# Substitutions in a minibinder against a Knr4/Smi1-like protein

The binder covered a mixed surface on a Knr4/Smi1-like domain-containing protein from the PVC group of bacteria, where a helical stretch rich in charged and polar side chains lay beside a largely nonpolar loop. All structures and binding effects described here were computed, not measured.

Target sequence: MPDRYTEKKALLPSSYVEFMETFNGWEGDLGEVLGYIALWDRESIHERWIDYEMAQNLNDRWFSFGSNGGGEMLCFDLASGGDRIFWIPFVGMSGEEAILRSHTFKTIADRIGEIHGS

Starting sequence of the 68-residue binder: MSEVEQKQYNKLNEVFPLEKEARKEKFKELVKGSTEEEKKAIYELLEEIKKKQPAKFLDEGIKIVEEN

Predicted structure:
């Protein structure tokens, strides 16, 4: 069976797919506004999908791809599409607890690009 | 929630996000360093979380608390 990333790749934002082609995982402090971000590699995405039983706890709607280091995971809403970022807590994990963030994945990807390149 | 329970809840927030092997090791360290009152709080929190968020690692965590 394909890993979680491969399974959902066609529904994922292009900014995220392009990012994963370059970095396949990344972590760092992105400053006061964006904070600490851990973006999981493909293997970690799949292992957590299985380990946390996310199919049951989040169903197929949500795609979890990282952590903010403060107890929430970073997720895309595959039902609506786009690169909006939601926080869902690790403890008490449910789509009903999702909190829309003011920034998108493109914002994160642009910031990481600034750190690593010209 | 009591002060003891809140403190253990906060520690679970640091443990749950960890990768599987690191999560297991960190949880064992947490339990090993806990008083009996703290272990009881951890056990009760895991059972409550399990009601809403069933997962195999919660079952493993409950066993670790019971064995220590």
């Amino acid at each position: 069976m394909p890993d979680r990333y491969t399974e959902k790749k066609a529904l994922l934002p292009s900014s995220y797919v392009e990012f994963m082609e370059t970095f396949n995982g990344w972590e760092g402090d992105l400053g006061e506004v964006l904070g600490y971000i851990a973006l999981w590699d493909r293997e970690s995405i799949h292992e957590r999908w299985i380990d946390y039983e996310m199919a049951q706890n989040l169903n197929d709607r949500w795609f979890s791809f990282g952590s903010n280091g403060g107890g929430e995971m970073l997720c895309f809403d595959l039902a609506s599409g786009g690169d909006r970022i939601f926080w869902i807590p690790f403890v008490g994990m449910s789509g009903e607890e999702a909190i829309l963030r003011s920034h998108t994945f493109k914002t994160i990807a642009d910031r990481i690009g600034e750190i690593h390149g010209s | 929630m009591s002060e003891v329970e809140q403190k253990q809840y906060n520690k679970l927030n640091e443990v749950f996000p960890l990768e599987k092997e690191a999560r297991k090791e960190k949880f064992k360290e947490l339990v090993k360093g806990s008083t009996e009152e703290e272990k009881k709080a951890i056990y009760e929190l895991l059972e409550e979380i399990k009601k809403k968020q069933p997962a195999k690692f919660l079952d493993e965590g409950i066993k670790i608390v019971e064995e220590n």

The target's helical stretch included Glu47, Arg48, Asp51 and Tyr52, and its loop included Phe90, Val91, Gly92 and Met93. Every substitution was made in the binder, and each mutant was compared with the parent sequence, meaning the best design up to that point.

## Gln53 to Tyr and Phe57 to Lys

With Gln53 changed to Tyr and Phe57 to Lys, the binder was predicted to bind far worse. Gln53, in a loop, had hydrogen-bonded to the backbone of target Phe90 and Gly92, while Phe57 in helix 4 had rested against target Tyr52. The mutant could not be placed reliably, and losing either the amide or the ring may have been responsible.

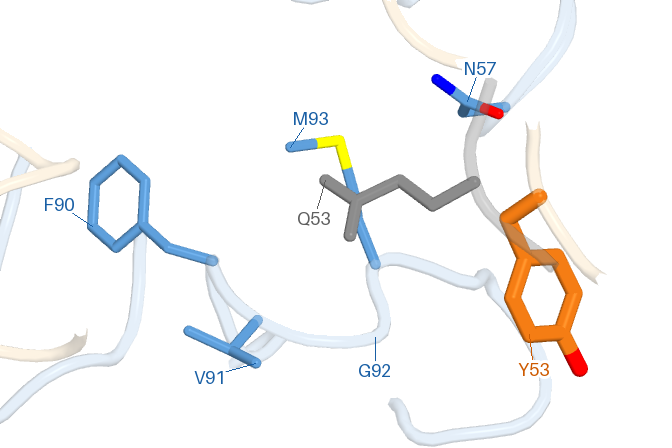
Gln53 to Tyr overlaid on the parent's pose, with the old side chain gray, the new one orange, and target Asn57 and Phe90 to Met93 blue. In every panel, a dashed line is a polar contact in that particular model; only those that persist from model to model count as bonds in the text.

## Leu18 to Ser

Under Leu18 to Ser, predicted affinity went down. This loop leucine had only grazed target Arg48 and Tyr52, yet the mutant had no dependable binding position. Such light contacts explained little, although a small polar residue may have supported the loop less well.

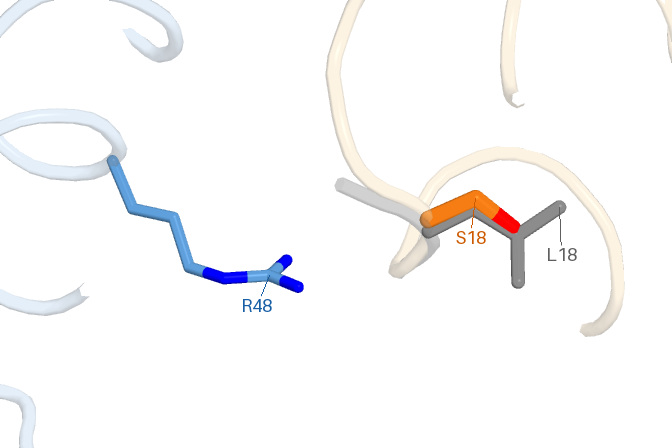
Leu18 to Ser beside target Arg48.

## Tyr9 to Gln and Gln53 to Met

Against the parent sequence, the mutant combining Tyr9 to Gln with Gln53 to Met was a worse predicted binder, and its placement was uncertain. Tyr9 in helix 1 had lain against target Val91, and glutamine offers less nonpolar surface. Methionine resembles Gln53 in size but lacks the amide that bonded to the target backbone. Either change could have mattered.

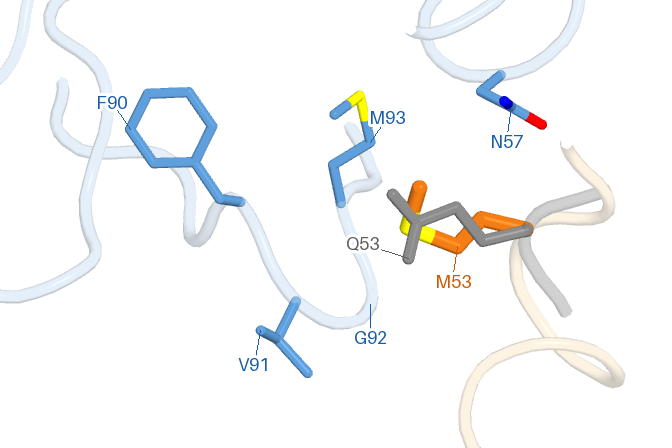
Gln53 to Met near target Asn57 and Phe90 to Met93.

## Phe16 to Asn and Ala55 to Val

Phe16 to Asn together with Ala55 to Val was expected to lower affinity sharply. Phe16 in helix 1 had nestled against target Phe90 and Val91, whereas Ala55 in a loop had only brushed target Tyr52 and Glu53. No reliable complex emerged. Asparagine seemed a poor match for the nonpolar patch, but its effect was not isolated.

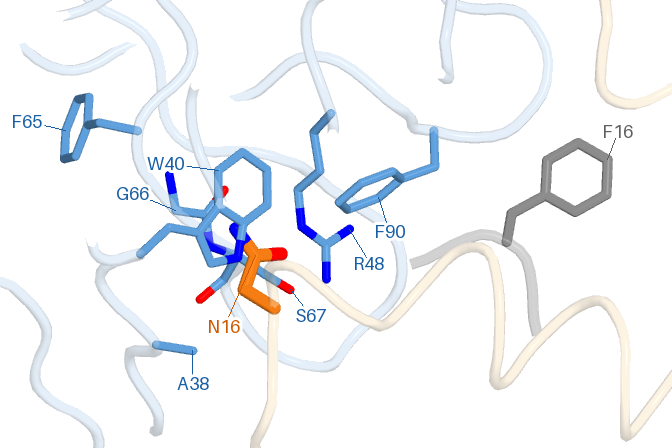
Phe16 to Asn overlaid on the parent's pose, with target residues including Trp40, Arg48, Phe65 and Phe90.

## Phe16 to Lys and Lys20 to Gln

Modelled binding deteriorated greatly after Phe16 to Lys and Lys20 to Gln, and the binder's position became unclear. The first substitution put a charge where a ring had met target Phe90 and Val91. The second removed a positive charge from a loop residue touching target Asp51. Both plausibly weakened the match.

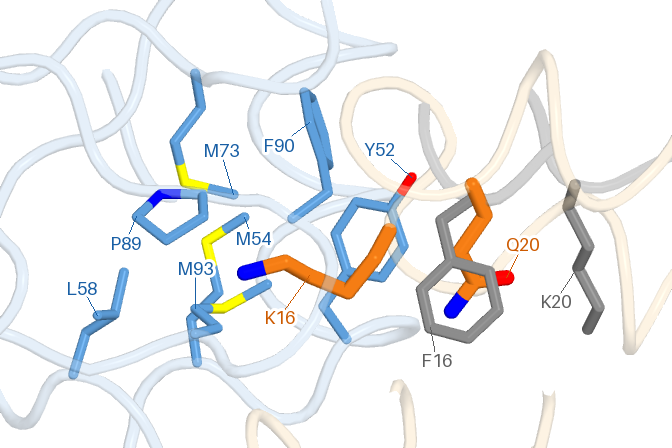
Phe16 to Lys and Lys20 to Gln overlaid on the parent's pose, with target residues including Tyr52, Phe90 and Met93.

## Asn13 to Glu and Glu19 to Ile

If Asn13 became Glu and Glu19 became Ile, the binder was predicted to bind much worse. Asn13 in helix 1 had skimmed target Gly71 and Val91, and Glu19 in a loop had sat near the like charge of target Glu47. Any relief of that repulsion was perhaps outweighed by a new charge beside Val91 or an awkward fit of isoleucine, but no trustworthy pose was available to decide.

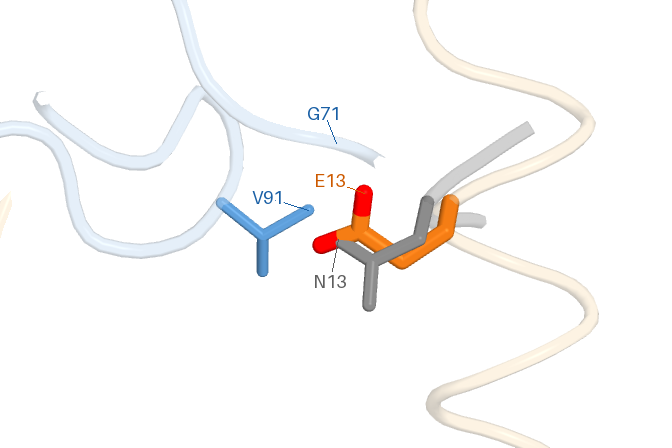
Asn13 to Glu overlaid on the parent's pose, near target Gly71 and Val91.

## Glu5 to Gln and Gln6 to Arg

Under Glu5 to Gln and Gln6 to Arg, computed affinity went up. Neither helix 1 position made steady contact with the target before or after, so contacts did not explain the gain. The pair made the binder more positive, which may have suited the acidic residues of the site. This mutant became the parent sequence.

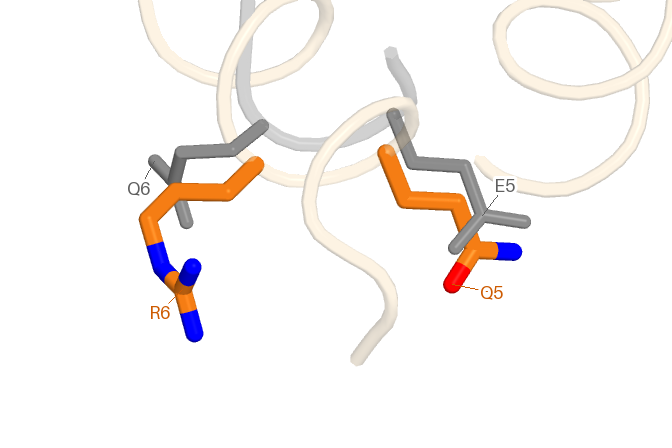
Glu5 to Gln and Gln6 to Arg, with no target residue close enough to be drawn.

## Phe16 to Ile and Ala55 to Arg

Relative to the new parent, Phe16 to Ile with Ala55 to Arg gave far worse predicted binding and no well-defined complex. Isoleucine is nonpolar but cannot reproduce the flat ring that had met target Phe90 and Val91. Arginine added considerable bulk where alanine had lightly touched target Asp51, Tyr52 and Glu53. Either could have spoiled the fit.

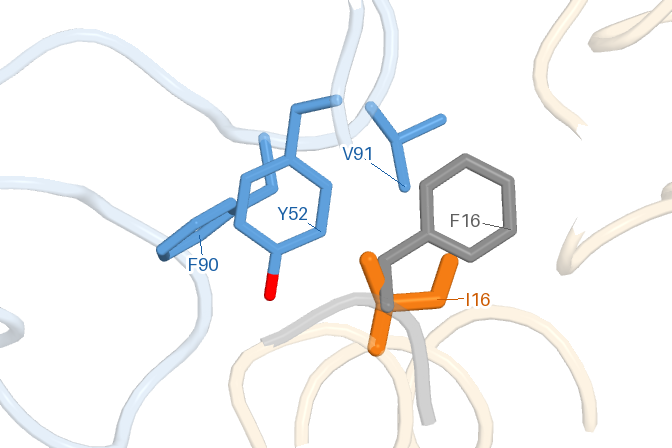
Phe16 to Ile near target Tyr52, Phe90 and Val91.

## Phe16 to Tyr and Glu19 to Ile

Phe16 to Tyr combined with Glu19 to Ile was expected to reduce affinity severely, and the mutant had no convincing pose. Tyrosine kept the ring but brought a hydroxyl toward the nonpolar target loop. Glu19 had made only glancing contact with target Ser44 and Arg48 in this parent. Because both changed, the result did not show whether tyrosine alone was tolerated.

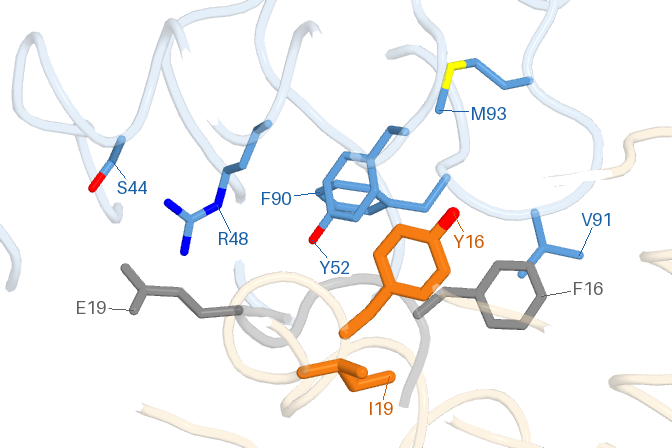
Phe16 to Tyr and Glu19 to Ile, with target residues including Arg48, Tyr52, Phe90 and Val91.

## Asn13 to Val and Pro17 to Phe

Predicted binding deteriorated markedly after Asn13 to Val and Pro17 to Phe. Asn13 had been marginal to the interface, but Pro17 had leaned against target Phe90 and formed a backbone hydrogen bond with target Arg48. The mutant's placement was unresolved. Losing proline may have loosened the loop, and valine is also a modest helix former.

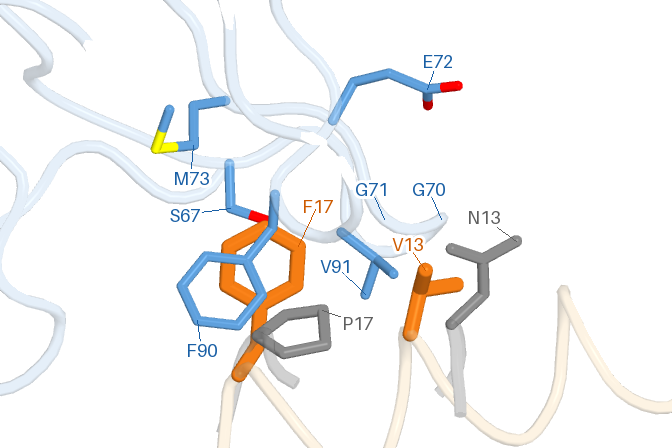
Pro17 to Phe and Asn13 to Val, with target residues including Gly71, Phe90 and Val91.

## Lys20 to Arg

If Lys20 was replaced by Arg, the binder was predicted to bind worse. Lysine had scarcely reached target Asp51, whereas arginine lay against it and formed a salt bridge. The added contact did not explain the decline, and showed that a new salt bridge need not improve a design.

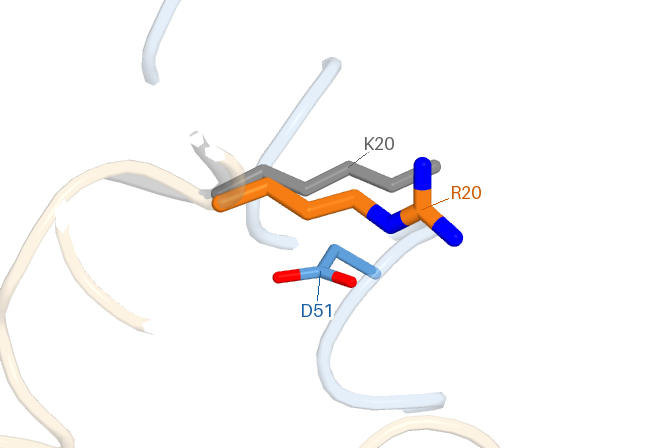
Lys20 to Arg beside target Asp51.

## Glu19 to Leu

Under Glu19 to Leu, predicted affinity rose greatly. Glutamate had only brushed target Ser44 and Arg48, but leucine settled against target Glu47, Arg48, Asp51 and Tyr52. It probably covered the tyrosine ring and the hydrocarbon portions of the charged side chains, while removing a negative charge from an acidic neighbourhood.

The surrounding interface also shifted. Binder Asn13 gained contact with target Gly71, and binder Lys20 with target Glu47. The backbone hydrogen bond of binder Pro17 moved from target Arg48 to Tyr52, while those from binder Phe16 to target Tyr52 and binder Pro54 to target Asn57 disappeared. Leu19 was carried forward in the new parent sequence.

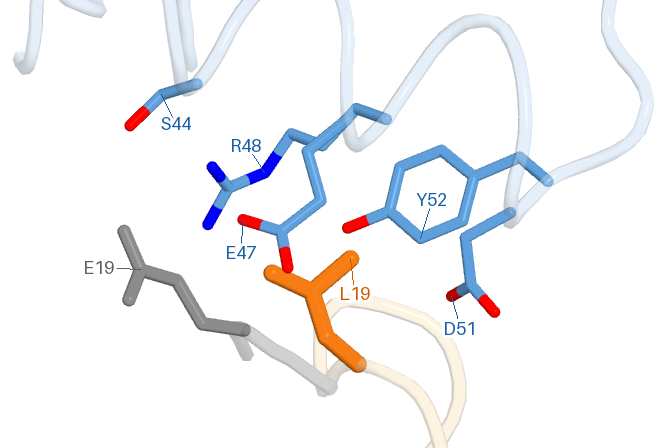
Glu19 to Leu among target Ser44, Glu47, Arg48, Asp51 and Tyr52.

## Gln8 to Met and Leu19 to Ile

Compared with that parent, Gln8 to Met with Leu19 to Ile was computed to bind worse. Position 8 in helix 1 stayed clear of the target, and isoleucine met the same target residues as leucine. Binder Phe16 regained its backbone bond to target Tyr52, while binder Lys56 stopped packing against target Glu53. Isoleucine's branching near the backbone may have suited the loop less well, although Met8 could also have contributed.

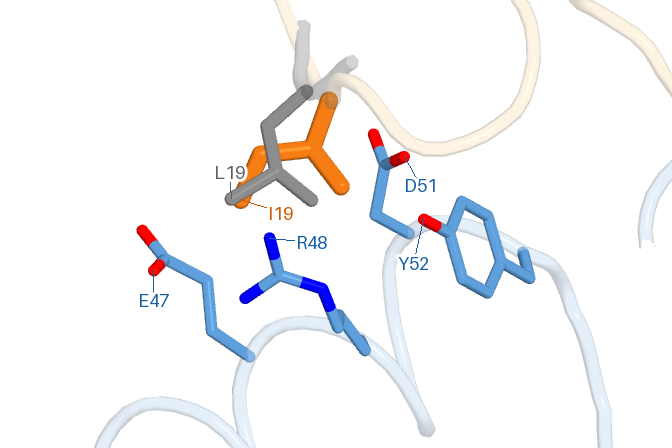
Leu19 to Ile among target Glu47, Arg48, Asp51 and Tyr52.

## Asp59 to Ile

Asp59 to Ile was expected to lower affinity substantially. Neither residue at this helix 4 position touched the target steadily, so the contacts offered no explanation. An indirect effect on the binder's fold was possible.

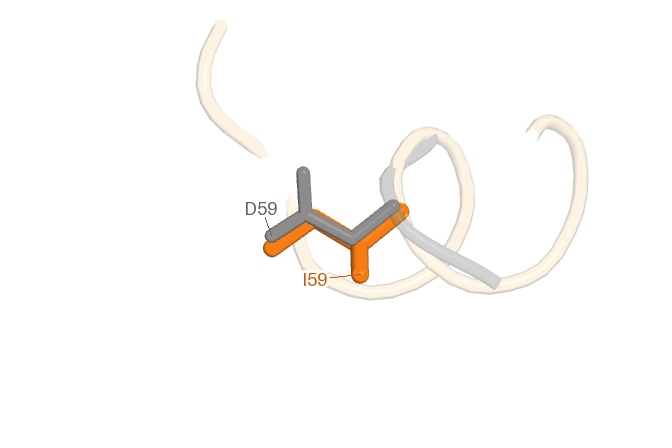
Asp59 to Ile, with no target residue close enough to be drawn.

## Tyr9 to Asp and Phe16 to Met

Modelled binding deteriorated steeply after Tyr9 to Asp and Phe16 to Met, leaving no credible pose. In the parent, Tyr9 both contacted target Val91 and hydrogen-bonded to its backbone, while Phe16 covered target Phe90 and Val91. Exchanging these rings for a short acid and a flexible chain probably undermined helix 1's hold on the target loop.

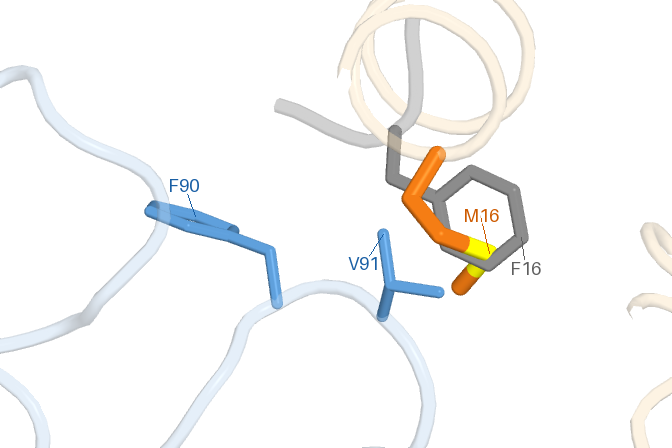
Phe16 to Met overlaid on the parent's pose, near target Phe90 and Val91.

## Pro17 to Glu and Lys56 to Glu

If Pro17 and Lys56 both became Glu, the binder was predicted to bind far worse, in no clear orientation. Pro17 had contacted target Phe90 and bonded through its backbone to target Tyr52. Lys56 in helix 4 had lain against target Glu53, with a backbone hydrogen bond to it. Loss of the proline and repulsion from Glu53 were both plausible causes.

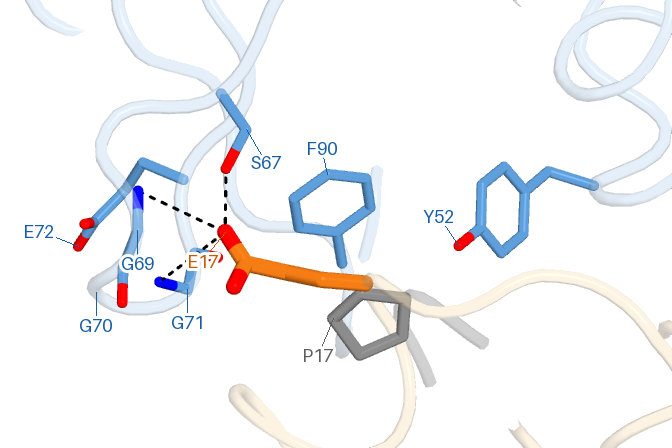
Pro17 to Glu, with target residues including Tyr52, Glu72 and Phe90.

## Ala55 to Ser and Gly61 to Phe

Under Ala55 to Ser and Gly61 to Phe, computed affinity increased. Alanine had only skirted target Glu53 and Gln56, whereas serine hydrogen-bonded to target Asn57, although binder Lys20 lost contact with target Glu47. Position 61 made no steady target contact, but replacing glycine may have stabilised helix 4. The two effects were not separated, and both substitutions entered the parent sequence.

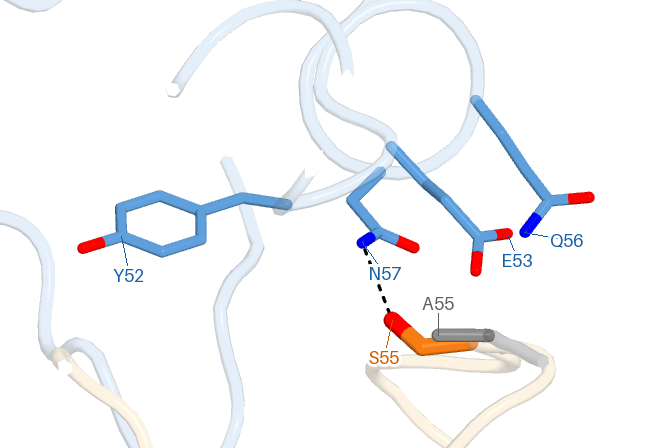
Ala55 to Ser near target Tyr52, Glu53, Gln56 and Asn57.

## Phe16 to Pro and Leu18 to Phe

Set against this parent, Phe16 to Pro with Leu18 to Phe was a much worse predicted binder and could not be positioned with confidence. Proline removed the aromatic contact with target Phe90 and Val91 and may have distorted helix 1. Phenylalanine added bulk where Leu18 had just grazed target Asp51 and Tyr52.

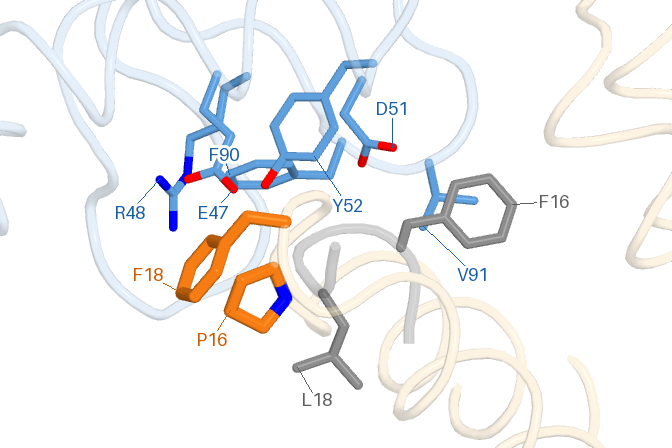
Phe16 to Pro and Leu18 to Phe overlaid on the parent's pose, with target residues including Asp51, Tyr52, Phe90 and Val91.

## Pro17 to Ala and Gln53 to Val

Pro17 to Ala together with Gln53 to Val was expected to cut affinity heavily, and the binding arrangement became uncertain. Alanine lacks the rigid ring that had met target Phe90. Valine has no side-chain amide to maintain Gln53's hydrogen bonds to the backbone of target Phe90, Gly92 and Met93. Either loss could have accounted for the result.

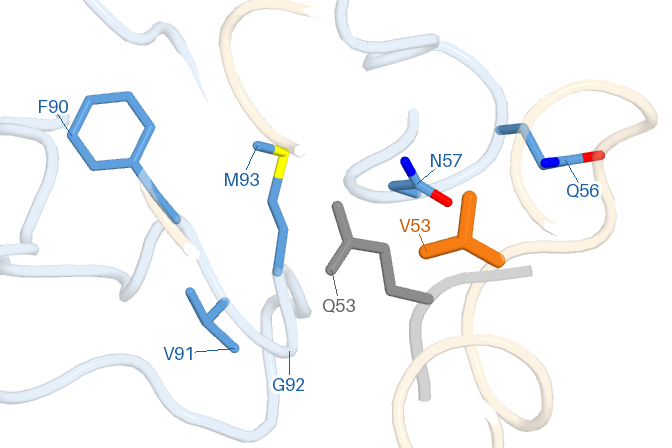
Gln53 to Val overlaid on the parent's pose, near target Gln56, Asn57 and Phe90 to Met93.

## The final design and the target's preferences

The best design carried Glu5 to Gln, Gln6 to Arg, Glu19 to Leu, Ala55 to Ser and Gly61 to Phe. It was predicted to bind far better than the starting design, through a confidently modelled interface.

Final sequence: MSEVQRKQYNKLNEVFPLLKEARKEKFKELVKGSTEEEKKAIYELLEEIKKKQPSKFLDEFIKIVEEN

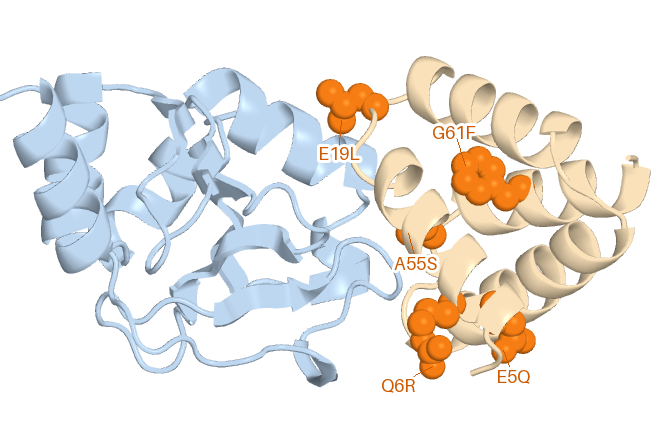
The final complex, with the target pale blue, the binder pale orange and the substituted side chains as orange spheres.

At the target's Phe90 and Val91, the predictions favored nonpolar cover from binder Tyr9, Leu12, Phe16, Pro17 and Ile49, with the amide of binder Gln53 bonding to the adjoining target backbone. Every mutant that replaced Tyr9, Phe16, Pro17 or Gln53 fared worse, although each also carried a second substitution.

Against the target's helical stretch, the clearest predicted preference was for leucine over glutamate at binder position 19. Around this nonpolar core, binder Arg23 and Lys52 formed salt bridges with target Asp51 and Glu97, respectively, and binder Lys56 met target Glu53. A small hydrogen-bonding residue, binder Ser55, suited target Asn57, though it was tested only alongside Phe61.

The predictions argued against serine at binder position 18, arginine at 20 and isoleucine at 59, each tested alone, and less directly against isoleucine at 19 or added acidic residues at the interface. Overall, they favored keeping the rings and the glutamine that held the target loop, and placing leucine against the neighbouring helix.